A tryptophan on a β-strand marks the binding site on the membrane-bound lysozyme inhibitor of C-type lysozyme from Yersinia enterocolitica serotype O:8 / biotype 1B. The site also takes in a phenylalanine, several charged residues and neighbouring loops. The binder is an antibody Fv, with its VH and VL chains each numbered sequentially. All structures and all effects on binding are computed, not measured.

Target sequence: CSLVQPKNETLHYQCGGTKLTVMQDNKQDKVSLVLDGKQLTLPQVRAASGAKYSDNHYTFWSKGNTAFVERDEKVIINDCRLLTTPNDSILQGEDR

Starting binder: VH: EVTLKESGPALVKPTQTLTLTCTFSGFSLSNPEDEVGWIRQPPGKALEWLANIDHNDEKHYNPSLKNRLTISKDTSKNQVVLTMTNMDPVDTATYYCARLEKSTIKVWGQGTMVTVSS VL: DIQMTQSPSSLSASVGDRVTITCLASEDIYNELAWYQQKPGKAPKLLIYAADRLESGVPSRFSGSGSGTDYTLTISSLQPEDFATYYCQQTAYWPFTFGGGTKVEIK

Modelled complex:
Amino acid sequence: CSLVQPKNETLHYQCGGTKLTVMQDNKQDKVSLVLDGKQLTLPQVRAASGAKYSDNHYTFWSKGNTAFVERDEKVIINDCRLLTTPNDSILQGEDR
Amino acid sequence: EVTLKESGPALVKPTQTLTLTCTFSGFSLSNPEDEVGWIRQPPGKALEWLANIDHNDEKHYNPSLKNRLTISKDTSKNQVVLTMTNMDPVDTATYYCARLEKSTIKVWGQGTMVTVSS
Amino acid sequence: DIQMTQSPSSLSASVGDRVTITCLASEDIYNELAWYQQKPGKAPKLLIYAADRLESGVPSRFSGSGSGTDYTLTISSLQPEDFATYYCQQTAYWPFTFGGGTKVEIK
Repeated sequence: CSLVQPKNETLHYQCGGTKLTVMQDNKQDKVSLVLDGKQLTLPQVRAASGAKYSDNHYTFWSKGNTAFVERDEKVIINDCRLLTTPNDSILQGEDR
Repeated sequence: EVTLKESGPALVKPTQTLTLTCTFSGFSLSNPEDEVGWIRQPPGKALEWLANIDHNDEKHYNPSLKNRLTISKDTSKNQVVLTMTNMDPVDTATYYCARLEKSTIKVWGQGTMVTVSS
Repeated sequence: DIQMTQSPSSLSASVGDRVTITCLASEDIYNELAWYQQKPGKAPKLLIYAADRLESGVPSRFSGSGSGTDYTLTISSLQPEDFATYYCQQTAYWPFTFGGGTKVEIK
């Protein structure tokens, strides 16, 4: 099996009519994003499926090429799909 | 209002394949926080998780039953289907489908009793 | 697999009593624990999620606590309608696993 080294990535999501940019720090197991006009850094927490990042107030939760955001246990951004370019849909399902 | 209903045979002979269909309403299994799962309960015994399927068609199976279970969905019909091969009398149980939200079972179906006997 | 050890397996108590049910996980489950109530002939019903969060519509006499491997469901003042079997479930790791159940009988 191959060992994948952690990489910092900028992930661009299309969430319905909204775009969301997420800075992924796989070295420190955190994500950073701007929500409600605030720069947030969310540490990874345990989840059986996907990758969940939370500071007990905001949660960013990705599952494959999809994601959603919660504020205080309520979904505030949903139906996020990872983009390969700013206007591309996620059409390469075989990869993710 | 979210509801789920299990359908399938009440009686199955040993070695046969069981097919159960979960038909649900009130959600469409299209959101990242949603999954549908199957749980069974033998008479008078504890609950046992069987399988889950999520919006992305990602599947998880109980490893003790992994070679016997297949889960699939038909989003156009709001259905999830479980098949379980090589049924044995020890598989006699009530089978539930359930909606999971953020990994927790929020809504259970009413359950369907499946008896495996000659 | 995470083994969930639930105790006691059964108990009898009077209306008004404080009832405590415990679940021990074989390793840390990071508060990814749910409690369900099941009455005879019925499907289970969610009571508590994330170890200590009360599900909407569940009476406030139910509470959850704990962390790490040790978790507790408490019924502060037992009511006649609380006659049921209670199950814990961990959701931190696949496969999700349930405790063996605690049957609560009302005197």

Each variant is made from, and compared with, the parent sequence, meaning the best design up to that point.

## Variant 1: VH 56 and 103, VL 53

How do VH Asn56→Glu, VH Ser103→Leu and VL Arg53→His together affect affinity?

Result: No discernible effect is predicted, and the parent sequence stays. VH Glu56 in CDR-H2 gains packing against target Thr66 and a salt bridge to target Arg81, while VH Leu103 in CDR-H3 settles against target Ala48 and Trp61. In CDR-L2, however, the salt bridge to target Glu73 becomes a hydrogen bond. The gains and the loss may cancel.

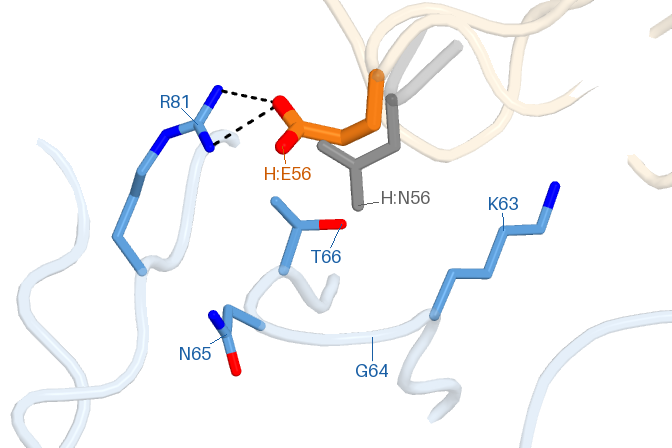
VH Asn56→Glu is shown with the old side chain gray, the new one orange, and target residues, including Thr66 and Arg81, blue. Only one of the repeated predictions is pictured each time, with dashes for its possible hydrogen bonds; some don't hold up in repeat predictions, and the text doesn't count them.

## Variant 2: VL 30

What does VL Tyr30→Glu do to affinity?

Result: It reduces predicted affinity and is not kept. This CDR-L1 tyrosine lies against target Arg46. Glutamate could in principle pair with arginine, but no reliable model of the complex emerges, suggesting that charge cannot replace the ring's broad surface.

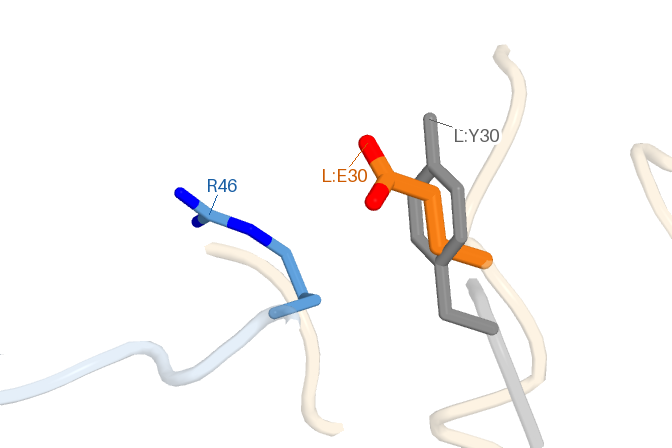
VL Tyr30→Glu is shown with target Arg46.

## Variant 3: VL 93

What is the expected binding outcome of VL Tyr93→Asp?

Result: Diminished binding is expected, so the tyrosine stays. From CDR-L3, it also rests on target Arg46. The variant's placement is uncertain, but a short aspartate probably cannot cover the arginine as an aromatic ring does.

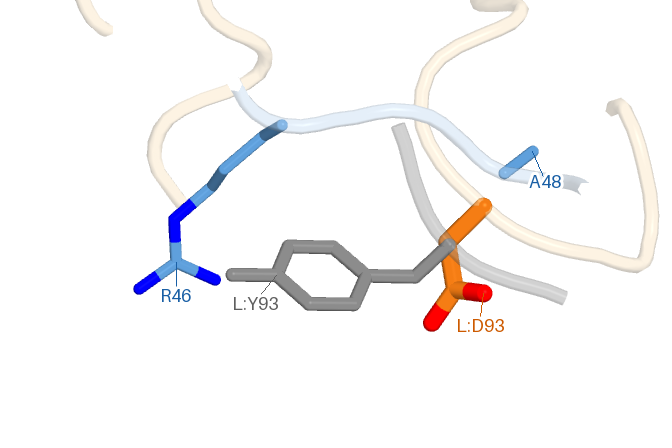
VL Tyr93→Asp is shown with target Arg46 and Ala48.

## Variant 4: VH 60, VL 94

Following VH His60→Asp and VL Trp94→Leu, how does the binder compare with the parent sequence?

Result: It is predicted to bind far worse and is set aside. In the parent sequence, VH His60 only grazes target Ser49, whereas VL Trp94 covers target Ala48 and hydrogen-bonds to its backbone and to target Ser49. Leucine's side chain cannot form such bonds, making it the likelier cause, though the mutations are not separated and the variant has no dependable pose.

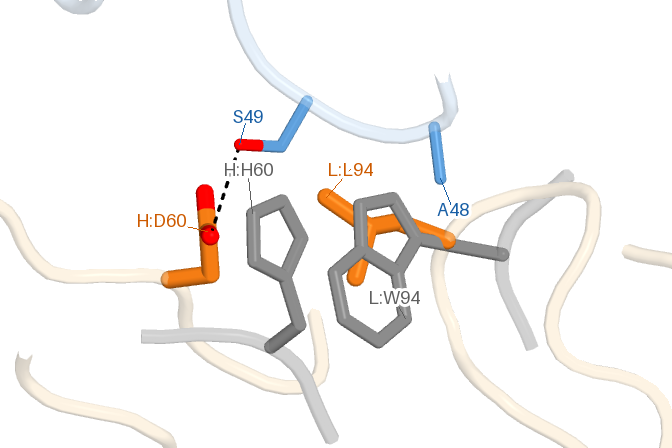
VL Trp94→Leu and VH His60→Asp are shown with target Ala48 and Ser49.

## Variant 5: VH 102

Is the effect of VH Lys102→Gly on affinity positive, negative or null?

Result: The predicted effect is strongly negative, and lysine stays. This CDR-H3 residue lies against target Trp61, forms a salt bridge with target Glu70 and hydrogen-bonds to the backbone of target Glu73. Glycine offers neither the hydrocarbon stem nor the charged tip, and may also loosen the loop. The variant cannot be placed with confidence.

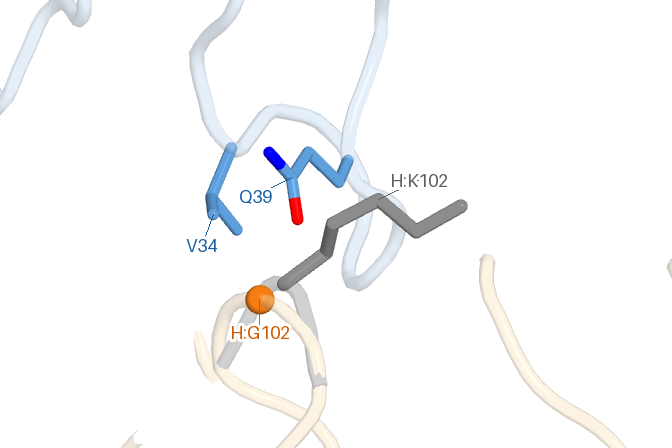
VH Lys102→Gly is shown with target Val34 and Gln39, with the old binder laid onto the new pose.

## Variant 6: VH 103, VL 53 and 96

Could VH Ser103→Val, VL Arg53→His and VL Phe96→Gly weaken the interaction?

Result: Yes, a large weakening is predicted, and none is kept. The new contacts are uncertain. Suspicion falls on the loss of VL Phe96, which rests against target Ala48, because variant 1 tolerates both VL His53 and a hydrophobic residue at VH 103. That remains an inference, since valine and the lost salt bridge to target Glu73 could also contribute.

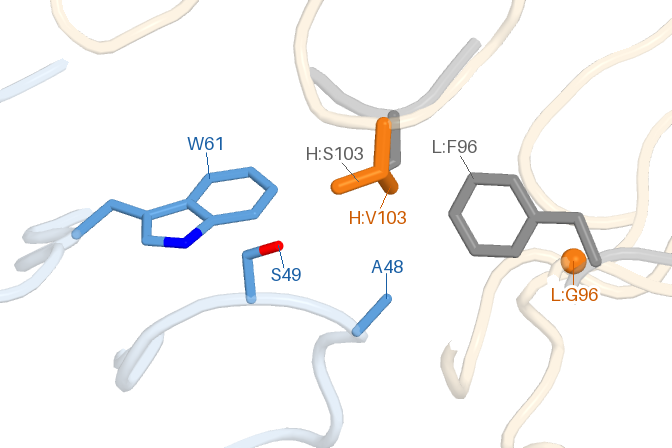
VH Ser103→Val and VL Phe96→Gly are shown with target Ala48, Ser49 and Trp61.

## Variant 7: VH 31 and 56, VL 94

How do VH Asn31→Thr, VH Asn56→Leu and VL Trp94→Leu affect affinity?

Result: Predicted affinity decreases sharply, and the parent sequence stays. Both asparagines make only marginal contact, whereas VL Trp94 holds target Ala48 and Ser49. As in variant 4, no convincing complex emerges, which points to the shared loss of tryptophan without isolating it.

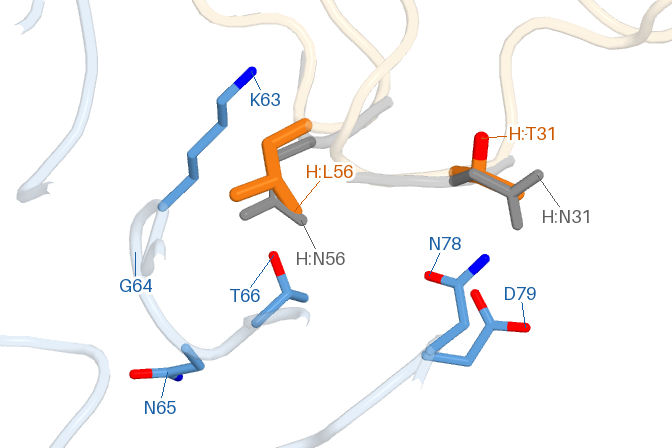
VH Asn56→Leu and VH Asn31→Thr are shown with target Lys63 to Thr66, Asn78 and Asp79.

## Variant 8: VH 103

What does VH Ser103→Asp do to affinity?

Result: It raises predicted affinity and joins the parent sequence. Serine merely brushes target Trp61, but aspartate hydrogen-bonds to both the backbone and the side chain of target Ser49. A carboxylate is a good acceptor for amide and hydroxyl groups. This apparently outweighs the hydrogen bonds lost between VL Trp94 and target Ser49, and between VH Lys102 and the backbone of target Glu73.

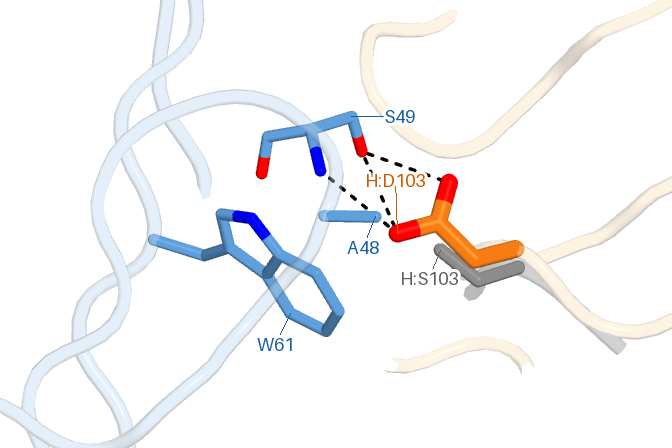
VH Ser103→Asp is shown with target Ala48, Ser49 and Trp61.

## Variant 9: VH 103, VL 92 and 93

What is the expected outcome of VH Asp103→His, VL Ala92→Glu and VL Tyr93→Gln?

Result: Greatly diminished binding is expected, and none is kept. The variant gives up the carboxylate at target Ser49 and a ring on target Arg46. It also alters VL Ala92, whose backbone hydrogen-bonds to target Arg46 and Ala48. With no trustworthy pose and several mutations at once, the blame cannot be apportioned.

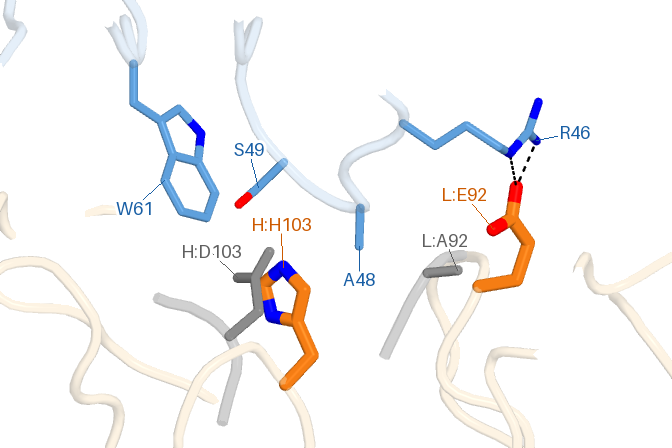
VH Asp103→His and VL Ala92→Glu are shown with target Arg46, Ala48, Ser49 and Trp61.

## Variant 10: VL 93

Following VL Tyr93→Leu, how does the binder compare with the parent sequence?

Result: It is predicted to bind far worse, so tyrosine stays. Leucine loses the contact with target Arg46 and only skims target Ala48. Next door, VL Ala92 loses its backbone hydrogen bonds to both residues, although VL Trp94 regains its bond to target Ser49. Since aspartate also fares poorly here, the flat ring itself seems to matter, perhaps by holding CDR-L3 in register with the target loop.

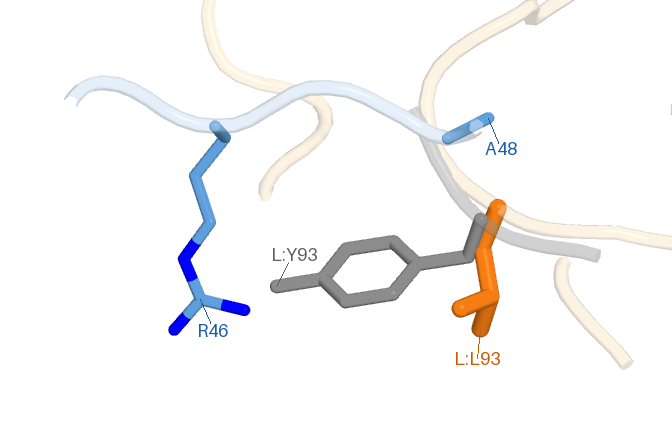
VL Tyr93→Leu is shown with target Arg46 and Ala48.

## Variant 11: VH 55, VL 33 and 94

Is the combined effect of VH His55→Val, VL Leu33→Val and VL Trp94→Glu positive, negative or null?

Result: It is predicted to be strongly negative, and none is kept. Valine cannot reproduce the hydrogen bond from VH His55 to target Thr66, and glutamate lacks the indole that covers target Ala48. VL Leu33 has no stable target contact, so any effect there is probably indirect. The variant's pose is unresolved, and any of these mutations may contribute.

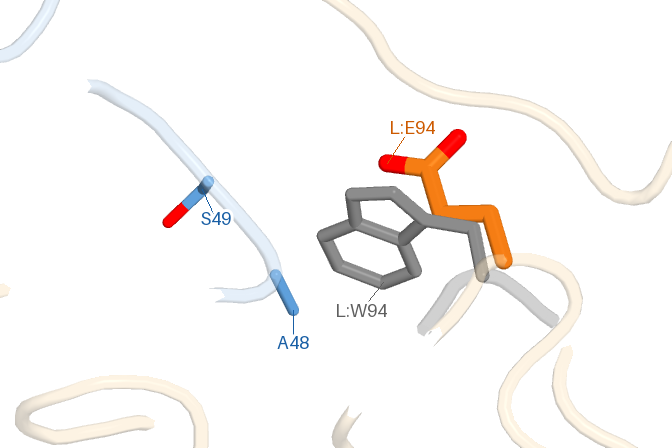
VL Trp94→Glu is shown with target Ala48 and Ser49.

## Variant 12: VH 56

Could VH Asn56→Leu weaken the interaction?

Result: That is unlikely, as predicted binding stays similar, and the parent sequence is unchanged. Asparagine lies loosely beside target Lys63 to Thr66 and Arg81, while leucine packs against target Thr66. Glutamate makes that contact in variant 1, also without net benefit, so this position appears tolerant.

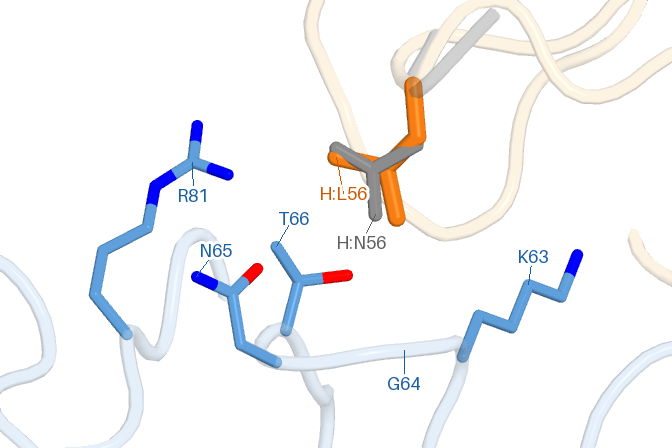
VH Asn56→Leu is shown with target Lys63 to Thr66 and Arg81.

## Variant 13: VH 102, VL 53 and 91

How do VH Lys102→Trp, VL Arg53→Tyr and VL Thr91→Val affect affinity?

Result: Predicted affinity falls steeply, and none is kept. VH Trp102 lies against target Trp61, Ser62, Lys63 and Phe68, and VL Tyr53 hydrogen-bonds to target Glu70, but the salt bridges to target Glu70 and Glu73 are gone. VL 91 remains marginal.

The binder also shifts. VH Pro32 moves from target Ala67 and Phe68 to Lys63 and Gly64, VH Glu33 leaves target Phe68, and VH Asn31 reaches target Arg81. The new contacts seem a poor exchange for charge pairing and the original fit.

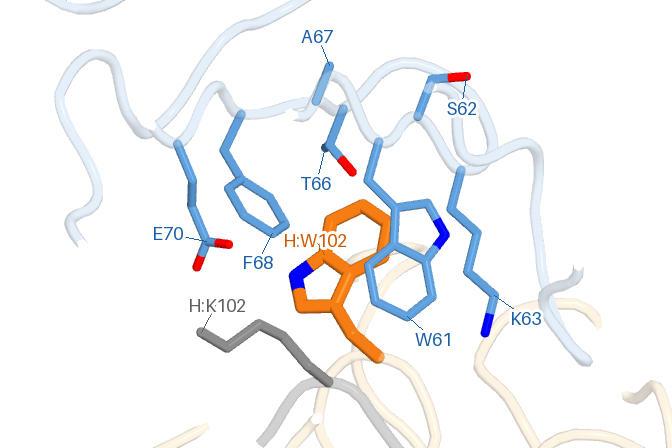
VH Lys102→Trp is shown with target residues including Trp61, Lys63, Phe68 and Glu70.

## Variant 14: VH 55, VL 91 and 94

What do VH His55→Gln, VL Thr91→Leu and VL Trp94→Phe do to affinity?

Result: They reduce predicted affinity and are set aside. VL Phe94 packs against target Ala48 and Ser49 but lacks the indole NH to bond with the backbone. VH Gln55 largely lets go of target Thr66, and VL Leu91 hardly reaches target Ala48.

Backbone hydrogen bonds from VH Pro32 to target Lys63 and from VL Ala92 to target Ala48 also disappear. New bonds from VH Asn31 and Asn56 to target Asn78 and Thr66, respectively, apparently fail to compensate. Keeping a ring may explain why the loss is milder than in the other VL 94 variants.

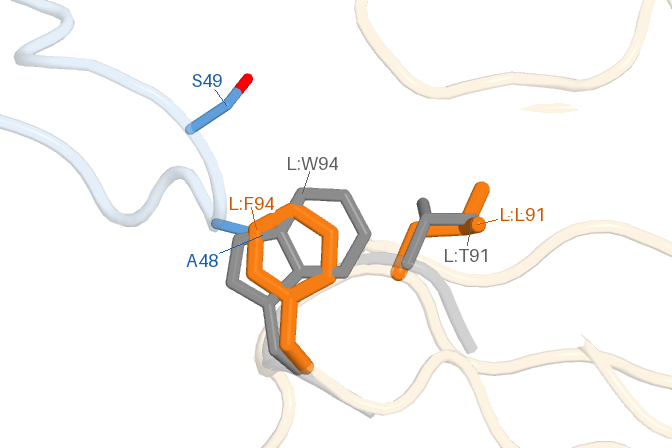
VL Trp94→Phe and VL Thr91→Leu are shown with target Ala48 and Ser49.

## Variant 15: VL 30

What is the expected binding outcome of VL Tyr30→Asp?

Result: Diminished binding is expected, and tyrosine stays. Aspartate still touches target Arg46, and VH Asp103 even gains a hydrogen bond to the backbone of target Ala48, so the contacts alone do not explain the decline. Together with variant 2, it suggests that a ring suits this position better than an acid.

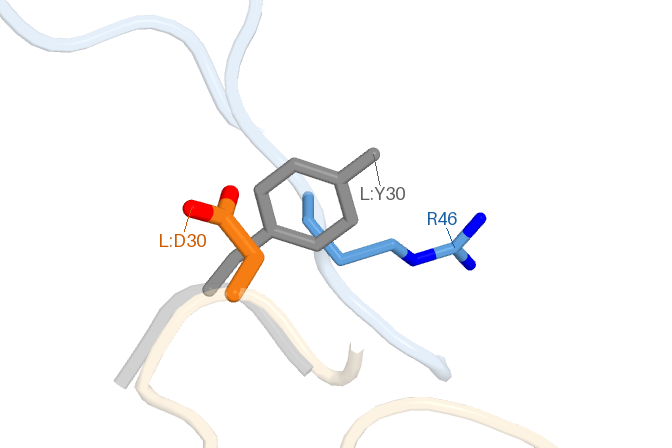
VL Tyr30→Asp is shown with target Arg46.

## Variant 16: VH 31, 35 and 56

Following VH Asn31→Lys, VH Glu35→Asp and VH Asn56→Leu, how does the binder compare with the parent sequence?

Result: It is predicted to bind better, and all three mutations are carried forward. Marginal CDR-H1 contacts give way to salt bridges, VH Lys31 with target Asp79 and VH Asp35 with target Lys63. VH Leu56 again rests on target Thr66. Because that leucine alone is neutral in variant 12, the gain probably involves the CDR-H1 mutations, though neither is tested separately.

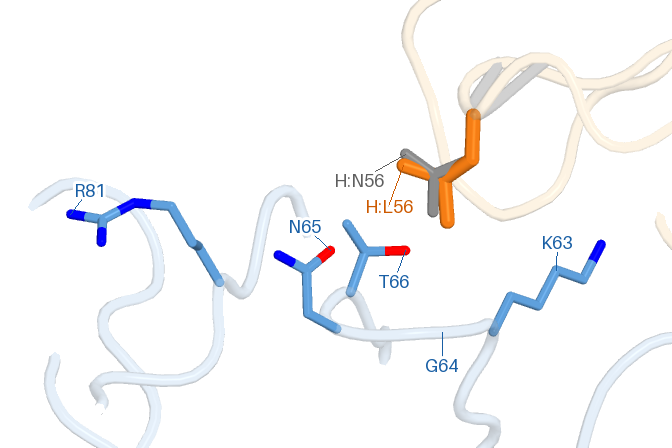
VH Asn56→Leu is shown with target Lys63 to Thr66 and Arg81.

## Variant 17: VH 32, VL 92 and 93

Is the combined effect of VH Pro32→Ser, VL Ala92→Tyr and VL Tyr93→Gln positive, negative or null?

Result: The prediction is strongly negative, and the parent sequence stays. The variant has no reliable pose. Losing the VL Tyr93 ring on target Arg46 could be enough, judging by variants 3 and 10. Serine may also forfeit proline's fit against target Ala67 and Phe68, and a bulky VL 92 may crowd the target loop.

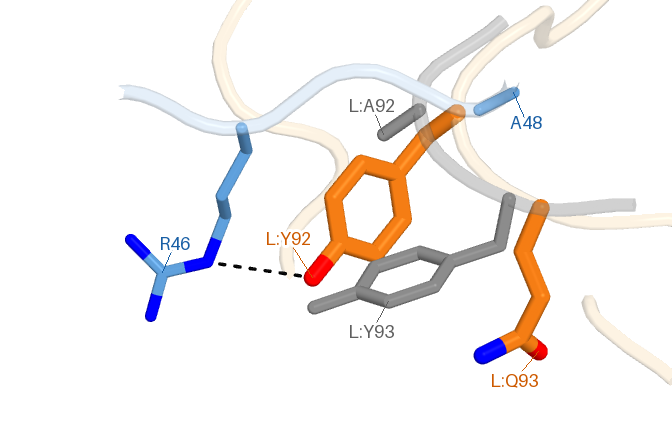
VL Ala92→Tyr and VL Tyr93→Gln are shown with target Arg46 and Ala48.

## Variant 18: VH 100, VL 91

Could VH Leu100→Thr and VL Thr91→Asn weaken the interaction?

Result: That is unlikely, as a slight strengthening is predicted, and both are kept. Before and after, VH 100 has no stable target contact and VL 91 only grazes target Ala48, so the effect is probably indirect, perhaps through loop shape.

Elsewhere, VH His55 gains packing against target Lys63, and VH Lys102 and Asp103 gain hydrogen bonds to the backbones of target Glu73 and Ala48, respectively. Meanwhile, VH Asp35 loses its salt bridge to target Lys63, and VL Phe96 no longer packs against target Ala48.

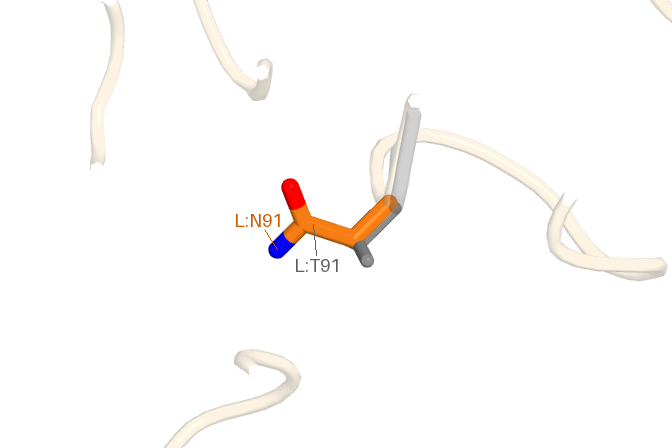
VL Thr91→Asn is shown with no target residue close enough to be drawn.

## What this target wants from a binder

Variant 18 is the best design overall, with a confidently modelled interface and far better predicted binding than the start. It carries VH Asn31→Lys, Glu35→Asp, Asn56→Leu, Leu100→Thr and Ser103→Asp, plus VL Thr91→Asn.

Final binder: VH: EVTLKESGPALVKPTQTLTLTCTFSGFSLSKPEDDVGWIRQPPGKALEWLANIDHLDEKHYNPSLKNRLTISKDTSKNQVVLTMTNMDPVDTATYYCARTEKDTIKVWGQGTMVTVSS VL: DIQMTQSPSSLSASVGDRVTITCLASEDIYNELAWYQQKPGKAPKLLIYAADRLESGVPSRFSGSGSGTDYTLTISSLQPEDFATYYCQQNAYWPFTFGGGTKVEIK

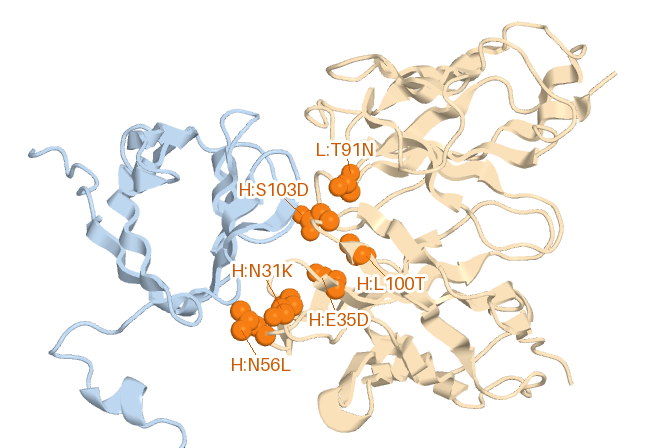
The whole final complex is shown with the target pale blue, the binder pale orange, and side chains that differ from the start as orange spheres.

At the target loop from Arg46 to Ser49, the predictions favor aromatic rings and hydrogen bonding. VL Tyr30 and Tyr93 rest on the arginine, and VH Asp103 bonds to the loop's backbone and serine, with single mutations supporting each choice. Tryptophan at VL 94 and a small residue at VL 92 also look preferable, though that evidence comes from combined mutations.

Across the strands and adjoining loops, the predictions favor complementary charge, most clearly VH Lys102 lying over target Trp61 and pairing with target Glu70. Less directly supported are VL Arg53 opposite target Glu73, VH Lys31 opposite target Asp79, VH Pro32 against target Phe68 and VH His55 at target Thr66. VH 56 appears to allow some variety.

The predictions argue against replacing either VL tyrosine with an acid just because it faces an arginine, against treating leucine as a substitute for a CDR-L3 ring, and against trading VH Lys102 for glycine or neutral bulk.